Student: The target is a bacterial gamma-butyrobetaine hydroxylase-like N-terminal domain-containing protein.

Target sequence: MQAKSIQRTADGIQIEWQDGHLSVYTAEYLRRACPCAVCKEVPERVTTGFLPAADFSGRKIDILKATPVGWYALQFTFSDGHETGIYSYELLRGICLCAKCRSP

Starting nanobody: QVQLQESGGGVVGPGGSLRLACAFSGRTSSIESIAWFRQTPGEERDFVAAIELSDGGTSYGDFVEGRFTITRDNAKNTVNLQMNFLKPEDTADYYCAAMDYYDGFEYEFYWGQGTQVTVSS

Structure prediction before any mutation:
């Protein structure tokens, strides 16, 4: 899975893929989908001894930086300070929310 | 805005050597990295090697096993892939690619047309 371009949007990013497909992601969506070990293993309510930082309801999450990791992935720096997730292009394509990608 | 032109492909016997070249031109001052990929029919492109233009750092796919060397010729805006000890499984189309940087957030990827490498007895 190879990207053609990666562009900033008002609320996140868009990726045009080599096959011509266009994926649009909000920063909040990418933050919720973070694949790092800490984010994948943390039960939402159990791990937040201090809830305001873990509750994104009503909070704006932005992407401050997108950094290529080799030729296979992106690492995002989010406005809440989180930057530990490595999002492969395969993963990013698999989480695209467009109607075509959501078809059974 | 960036043009890539591969050359150096051909036919060699097992154990032979080839040197691929990727000439890059156009708006090249923002290119972050140049890479080689390879592809066999019906498969996705496999990463072969990359060189970072800022510091000369290199990386290789596991299957390379020390047989290939990526280098940069600054005077000619060329990145070369020296391939030694070639095996039949190295037979593929080899593609040069460039990662171009806009503003610390946005990236464009450019690809060449490919050059065929065939390793046969």
């Amino acid at each position: 899975m190879q990207a053609k371009s990666i562009q900033r949007t008002a609320d996140g990013i868009q990726i045009e893929w080599q096959d011509g497909h266009l994926s649009v992601y909000t920063a909040e969506y990418l933050r919720r989908a973070c694949p790092c070990a800490v984010c994948k293993e943390v039960p939402e309510r159990v791990t937040t001894g201090f809830l305001p930082a873990a509750d994104f309801s009503g909070r704006k999450i932005d992407i401050l930086k997108a950094t290529p990791v080799g030729w296979y992935a992106l690492q995002f720096t989010f406005s809440d300070g989180h930057e530990t997730g490595i999002y492969s292009y395969e993963l990013l394509r698999g989480i695209c929310l467009c109607a075509k990608c959501r078809s059974p | 805005q960036v043009q890539l032109q591969e050359s150096g492909g051909g036919v060699v016997g097992p154990g032979g050597s080839l040197r691929l070249a990727c000439a890059f031109s156009g708006r090249t001052s923002s290119i972050e990295s140049i890479a080689w990929f390879r592809q066999t029919p019906g498969e996705e492109r496999d990463f072969v090697a990359a060189i970072e233009l800022s510091d000369g750092g290199t990386s290789y796919g596991d299957f390379v096993e020390g047989r290939f060397t990526i280098t940069r010729d600054n005077a000619k805006n060329t990145v070369n892939l020296q391939m030694n000890f070639l095996k039949p499984e190295d037979t593929a189309d080899y593609y040069c690619a460039a990662m171009d940087y806009y503003d610390g957030f946005e990236y464009e990827f450019y690809w060449g047309q490919g050059t065929q490498v065939t390793v046969s007895s």

All structures and outcomes here are predictions, with no binding measurements behind them.

What happens on mutating the binder's glutamate 108 to asparagine?

Tutor: The predicted effect is neutral, so Glu108 stays. Either side chain at this CDR3 position only grazes the target's Lys4, Ser5 and Gln7, which probably leaves little to gain or lose.

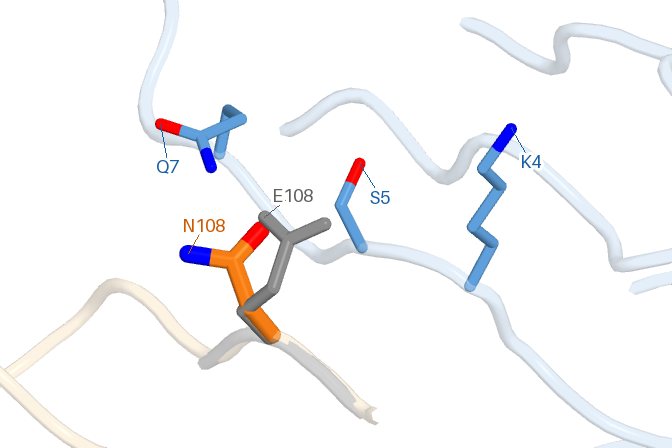
Glutamate 108 to asparagine, with the old side chain gray, the new one orange, and target Lys4, Ser5 and Gln7 blue. Throughout, dashed lines are the polar contacts of just the one model drawn; only those that persist from model to model count as bonds in the text.

Student: What about phenylalanine 105 to isoleucine together with glutamate 106 to glutamine?

Tutor: This scores above the start and becomes the working design. In CDR3, Ile105 still rests against target Arg8, Ile63, Leu64 and Lys65, but leaves Ile13. Gln106 keeps the hydrogen bond to the backbone of Arg8 and now also leans on that residue, while binder Asp103 gains a salt bridge to it. This design alone cannot divide the credit between the mutations.

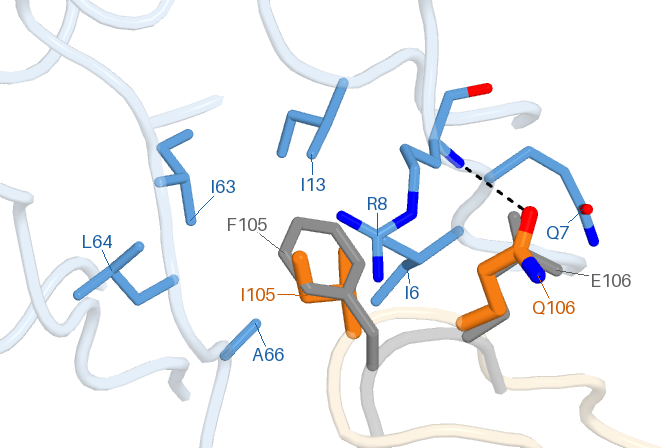
Phenylalanine 105 to isoleucine and glutamate 106 to glutamine, with target Gln7, Arg8, Ile13 and Ile63.

Student: And changing isoleucine 105 to phenylalanine again, keeping Gln106?

Tutor: That is computed to be unfavorable. The ring regains target Ile13, but the binder's Asp103 and Gln106 lose their hold on target Arg8. So isoleucine itself matters here, perhaps by letting its neighbors settle around the arginine.

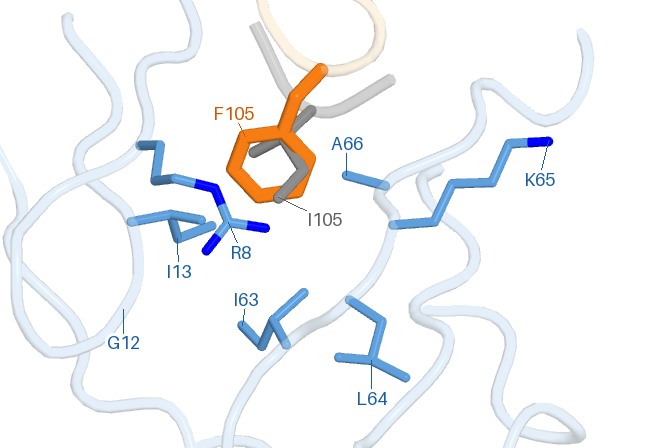
Isoleucine 105 to phenylalanine, among target Arg8, Ile13, Ile63 and Lys65.

Student: How does glutamate 108 to tyrosine fare?

Tutor: It scores about level with the working design and is not kept. Tyrosine lies against target Ser5 and Gln7 and hydrogen-bonds to Gln7, where glutamate hardly made contact, yet this brings no clear benefit.

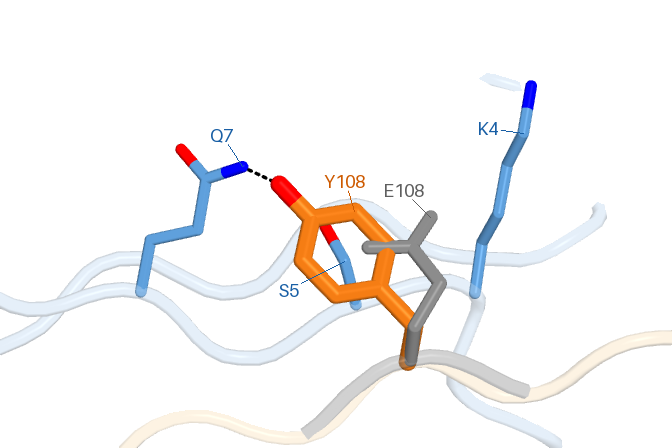
Glutamate 108 to tyrosine, beside target Lys4, Ser5 and Gln7.

Student: What does isoleucine 105 to tryptophan do?

Tutor: Its predicted effect is neutral, so Ile105 remains. The larger ring adds target Ile13 and Ala66 as partners and hydrogen-bonds to the backbone of Leu64. However, binder Gly104 and Tyr107 lose their hydrogen bonds to Ala66, so gains and losses may cancel.

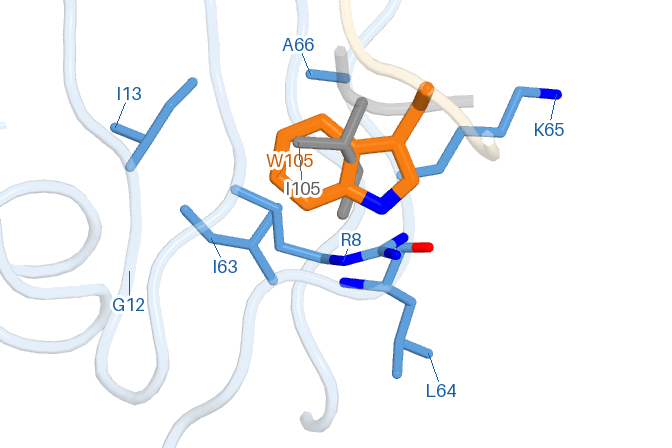
Isoleucine 105 to tryptophan, with target Arg8, Ile13, Leu64 and Ala66.

Student: And aspartate 103 to tryptophan?

Tutor: The design scores below the working design. Aspartate's negative charge pairs with target Arg8, whereas tryptophan finds no lasting partner. Nearby in CDR3, Gly104 and Gln106 also lose hydrogen bonds to the target's backbone, suggesting that the disturbance spreads along the loop.

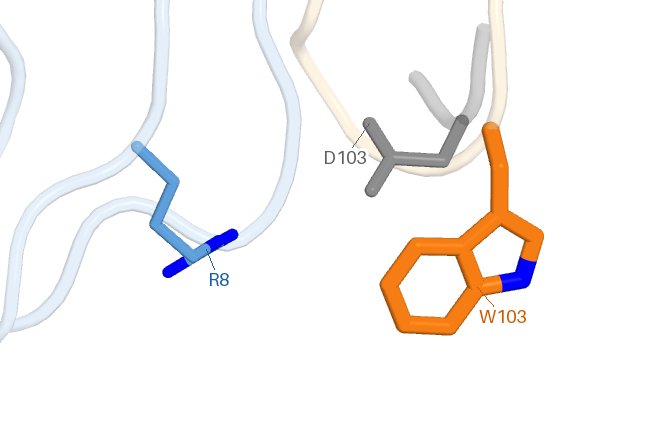
Aspartate 103 to tryptophan, with target Arg8.

Student: Further along CDR3, what about phenylalanine 109 to histidine?

Tutor: The predicted effect is strongly negative. Phenylalanine nestles among target Ala3, Lys4, Ile6 and Trp71. Histidine keeps the main-chain pairing with Lys4 and adds a hydrogen bond to the backbone of Ala3, but loses Ile6. A polar ring may sit poorly here, though the contacts hardly explain so large a drop.

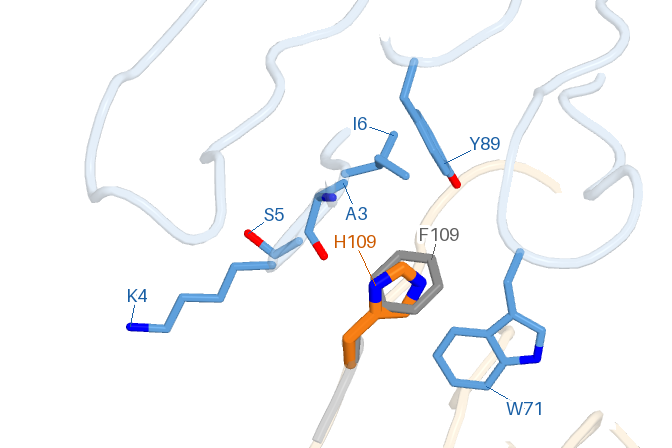
Phenylalanine 109 to histidine, among target Ala3, Lys4, Ile6 and Trp71.

Student: What comes of aspartate 103 to asparagine with isoleucine 105 to leucine?

Tutor: The pair is computed to be unfavorable. Uncharged Asn103 cannot form the salt bridge to target Arg8, and Leu105 trades target Ile63 and Leu64 for Ala66. Binder Gln106 also loses its hydrogen bond to Arg8. Either mutation could be responsible.

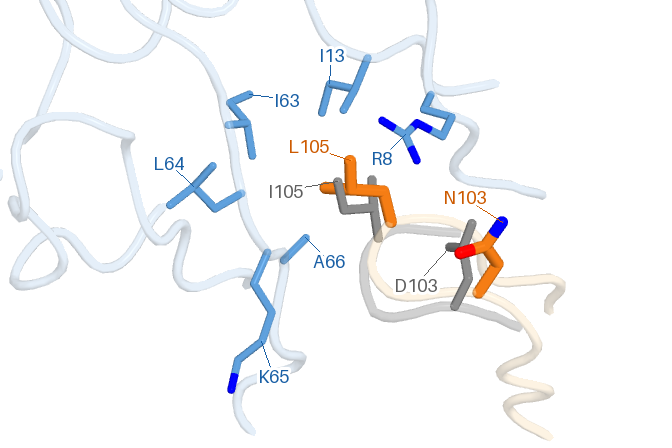
Aspartate 103 to asparagine and isoleucine 105 to leucine, with target Arg8, Ile63, Leu64 and Ala66.

Student: And glutamine 106 to arginine with tyrosine 107 to aspartate?

Tutor: That scores far below the working design. The complex cannot be placed reliably, so the new contacts are unknown. Tyr107 normally covers target Ile6, Ala66 and Pro68, a nonpolar patch unlikely to welcome aspartate, and Arg106 could bring positive charge near target Arg8. Both explanations are guesses.

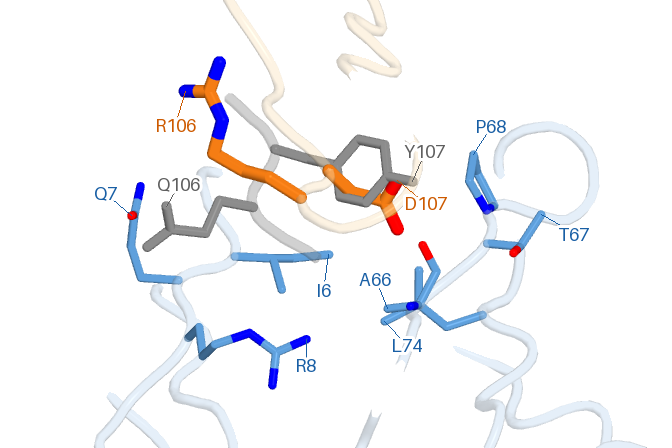
Glutamine 106 to arginine and tyrosine 107 to aspartate, with target Ile6, Arg8, Ala66 and Pro68.

Student: How about phenylalanine 109 to aspartate?

Tutor: The predicted effect is negative. Of the old contacts, Asp109 keeps only the backbone pairing with target Lys4, plausibly leaving its charge uncompensated. Binder Tyr101 gains target Ala66 and Pro68, while Asp103 loses its salt bridge and Ile105 leaves target Ile63 and Leu64.

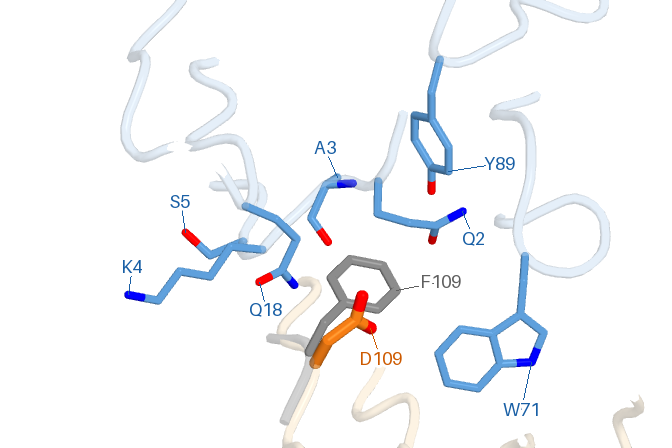
Phenylalanine 109 to aspartate, near target Ala3, Lys4, Gln18 and Trp71.

Student: In CDR1, what does alanine 35 to tryptophan do?

Tutor: It is computed to be highly unfavorable. Alanine's methyl group fits against target Trp71. The bulky replacement touches both that residue and target Gly70, but binder Ser33 and Ala97 lose Trp71. It probably crowds the pocket that receives the target's ring.

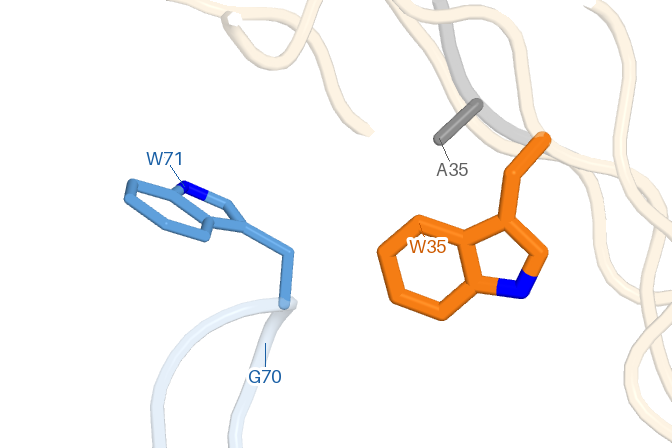
Alanine 35 to tryptophan, beside target Gly70 and Trp71.

Student: And methionine 99 to isoleucine, in CDR3?

Tutor: This scores below the working design. Both side chains meet target Pro68 and Trp71, so the contacts don't explain it. Flexible, unbranched methionine may simply fit better.

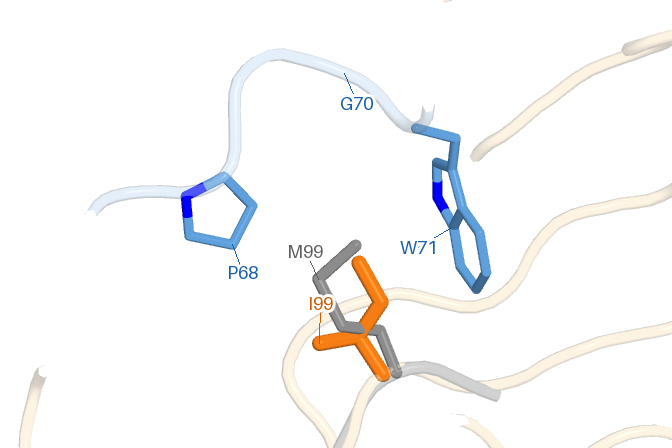
Methionine 99 to isoleucine, with target Pro68, Gly70 and Trp71.

Student: What about phenylalanine 109 to leucine?

Tutor: It is computed to be about neutral, so Phe109 stays. Leucine retains target Trp71 and the backbone bond to Lys4, but gives up the ring's other contacts. Binder Tyr101 gains target Ala66 and binder Ala50 meets Trp71, perhaps offsetting the loss of Asp103's salt bridge and some of Ile105's contacts.

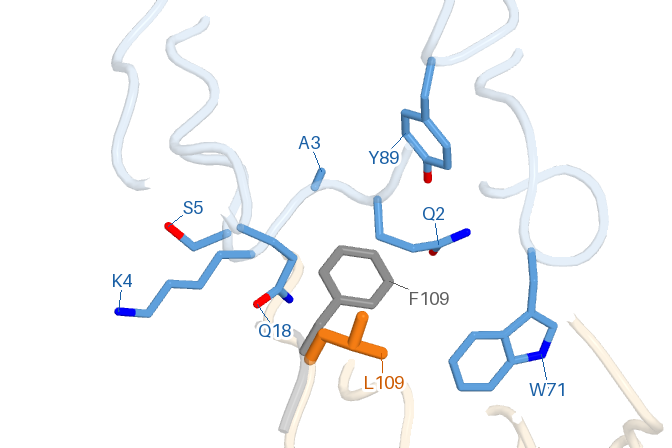
Phenylalanine 109 to leucine, near target Ala3, Lys4 and Trp71.

Student: How does serine 33 to glycine turn out?

Tutor: Its predicted effect is negative. This CDR1 serine both touches and hydrogen-bonds to target Trp71. Glycine, lacking a side chain, only skims it, and a new contact from binder Ala50 apparently fails to compensate.

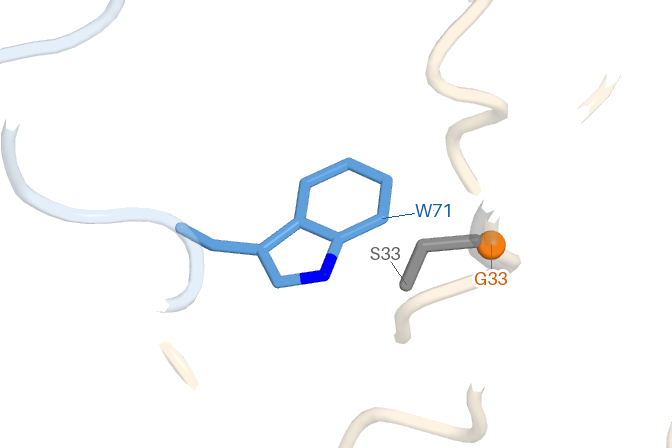
Serine 33 to glycine, beside target Trp71.

Student: And alanine 50 to isoleucine with glutamine 106 to tyrosine?

Tutor: Together they score far below the working design, and no trustworthy arrangement of the complex emerges. Ala50 in CDR2 lies at the fringe of target Trp71, while Gln106 sits against target Gln7 and Arg8. Extra bulk might interfere at either site, but neither mutation is isolated.

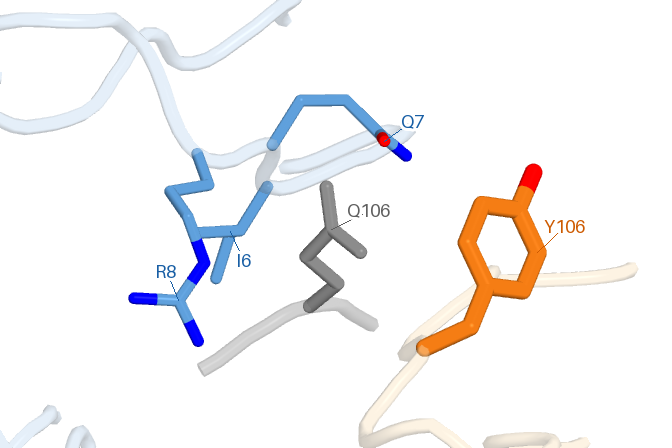
Glutamine 106 to tyrosine, laid onto the working design's pose, with target Ile6, Gln7 and Arg8.

Student: What about glycine 104 to leucine with glutamate 108 to histidine?

Tutor: The predicted effect is neutral, and neither is carried forward. Leu104 preserves the backbone bond to target Ala66 and reaches Lys65, while His108 rests on target Ser5. The loss of binder Asp103's salt bridge may balance those additions.

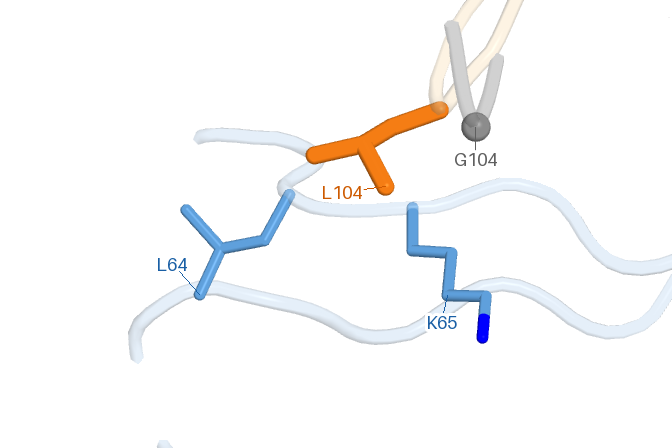
Glycine 104 to leucine, beside target Leu64 and Lys65.

Student: And phenylalanine 109 to tyrosine?

Tutor: That is computed to be unfavorable. Tyrosine gains a hydrogen bond to target Tyr89 but loses target Ile6, as histidine does. Accommodating the hydroxyl may shift the ring into a poorer position.

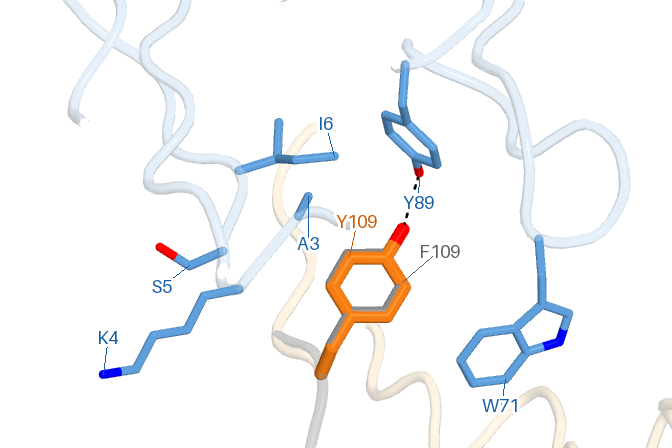
Phenylalanine 109 to tyrosine, among target Lys4, Ile6, Trp71 and Tyr89.

Student: What does phenylalanine 109 to serine do?

Tutor: The predicted effect is positive, making this the working design. Serine gives up the ring's contacts, keeps the backbone pairing with target Lys4, and hydrogen-bonds to target Gln18 and the backbone of Ala3. Binder Tyr101 gains target Ala66 and Pro68, while Asp103 loses its salt bridge and Ile105 leaves target Ile63 and Leu64. Those same shifts accompany Asp109, so the advantage more likely comes from a small, uncharged residue finding its own hydrogen-bond partners.

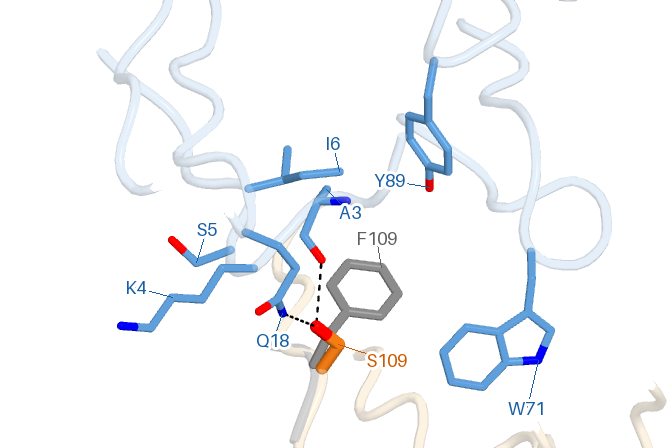
Phenylalanine 109 to serine, among target Ala3, Lys4, Gln18 and Trp71.

Student: Which design is best overall?

Tutor: The one combining phenylalanine 105 to isoleucine, glutamate 106 to glutamine and phenylalanine 109 to serine. It scores far above the start, and its interface is predicted with confidence.

Final sequence: QVQLQESGGGVVGPGGSLRLACAFSGRTSSIESIAWFRQTPGEERDFVAAIELSDGGTSYGDFVEGRFTITRDNAKNTVNLQMNFLKPEDTADYYCAAMDYYDGIQYESYWGQGTQVTVSS

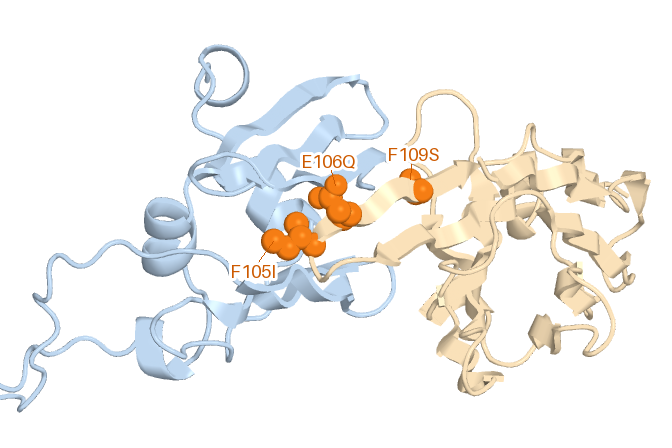
The whole final complex, with the target pale blue, the binder pale orange and the side chains that differ from the start as orange spheres.

Student: So what does this target want from a binder?

Tutor: The predictions favor a close-fitting pocket for target Trp71, lined by binder Ser33, Ala35, Phe37, Phe47, Ala97 and Met99. They prefer a small hydrogen-bonding residue at 33, little bulk at 35, and methionine over isoleucine at 99.

They also favor a CDR3 that hydrogen-bonds along the target's backbone: binder Tyr101 and Gly104 to target Ala66, Gln106 to Arg8, Tyr107 to Ile6, and Ser109 to Ala3 and Lys4. On the binder, isoleucine or tryptophan suits 105, the ring of Tyr107 seems worth keeping, and 108 is tolerant. Aspartate remains the choice at 103, although its salt bridge is dispensable. At 109, serine does best, with phenylalanine and leucine behind it.

The predictions discourage crowding the Trp71 pocket, placing histidine, tyrosine or aspartate at 109, and pairing Arg106 with Asp107 or Ile50 with Tyr106. Judge each new contact by what its neighbors give up, because an extra contact alone often brings no predicted gain.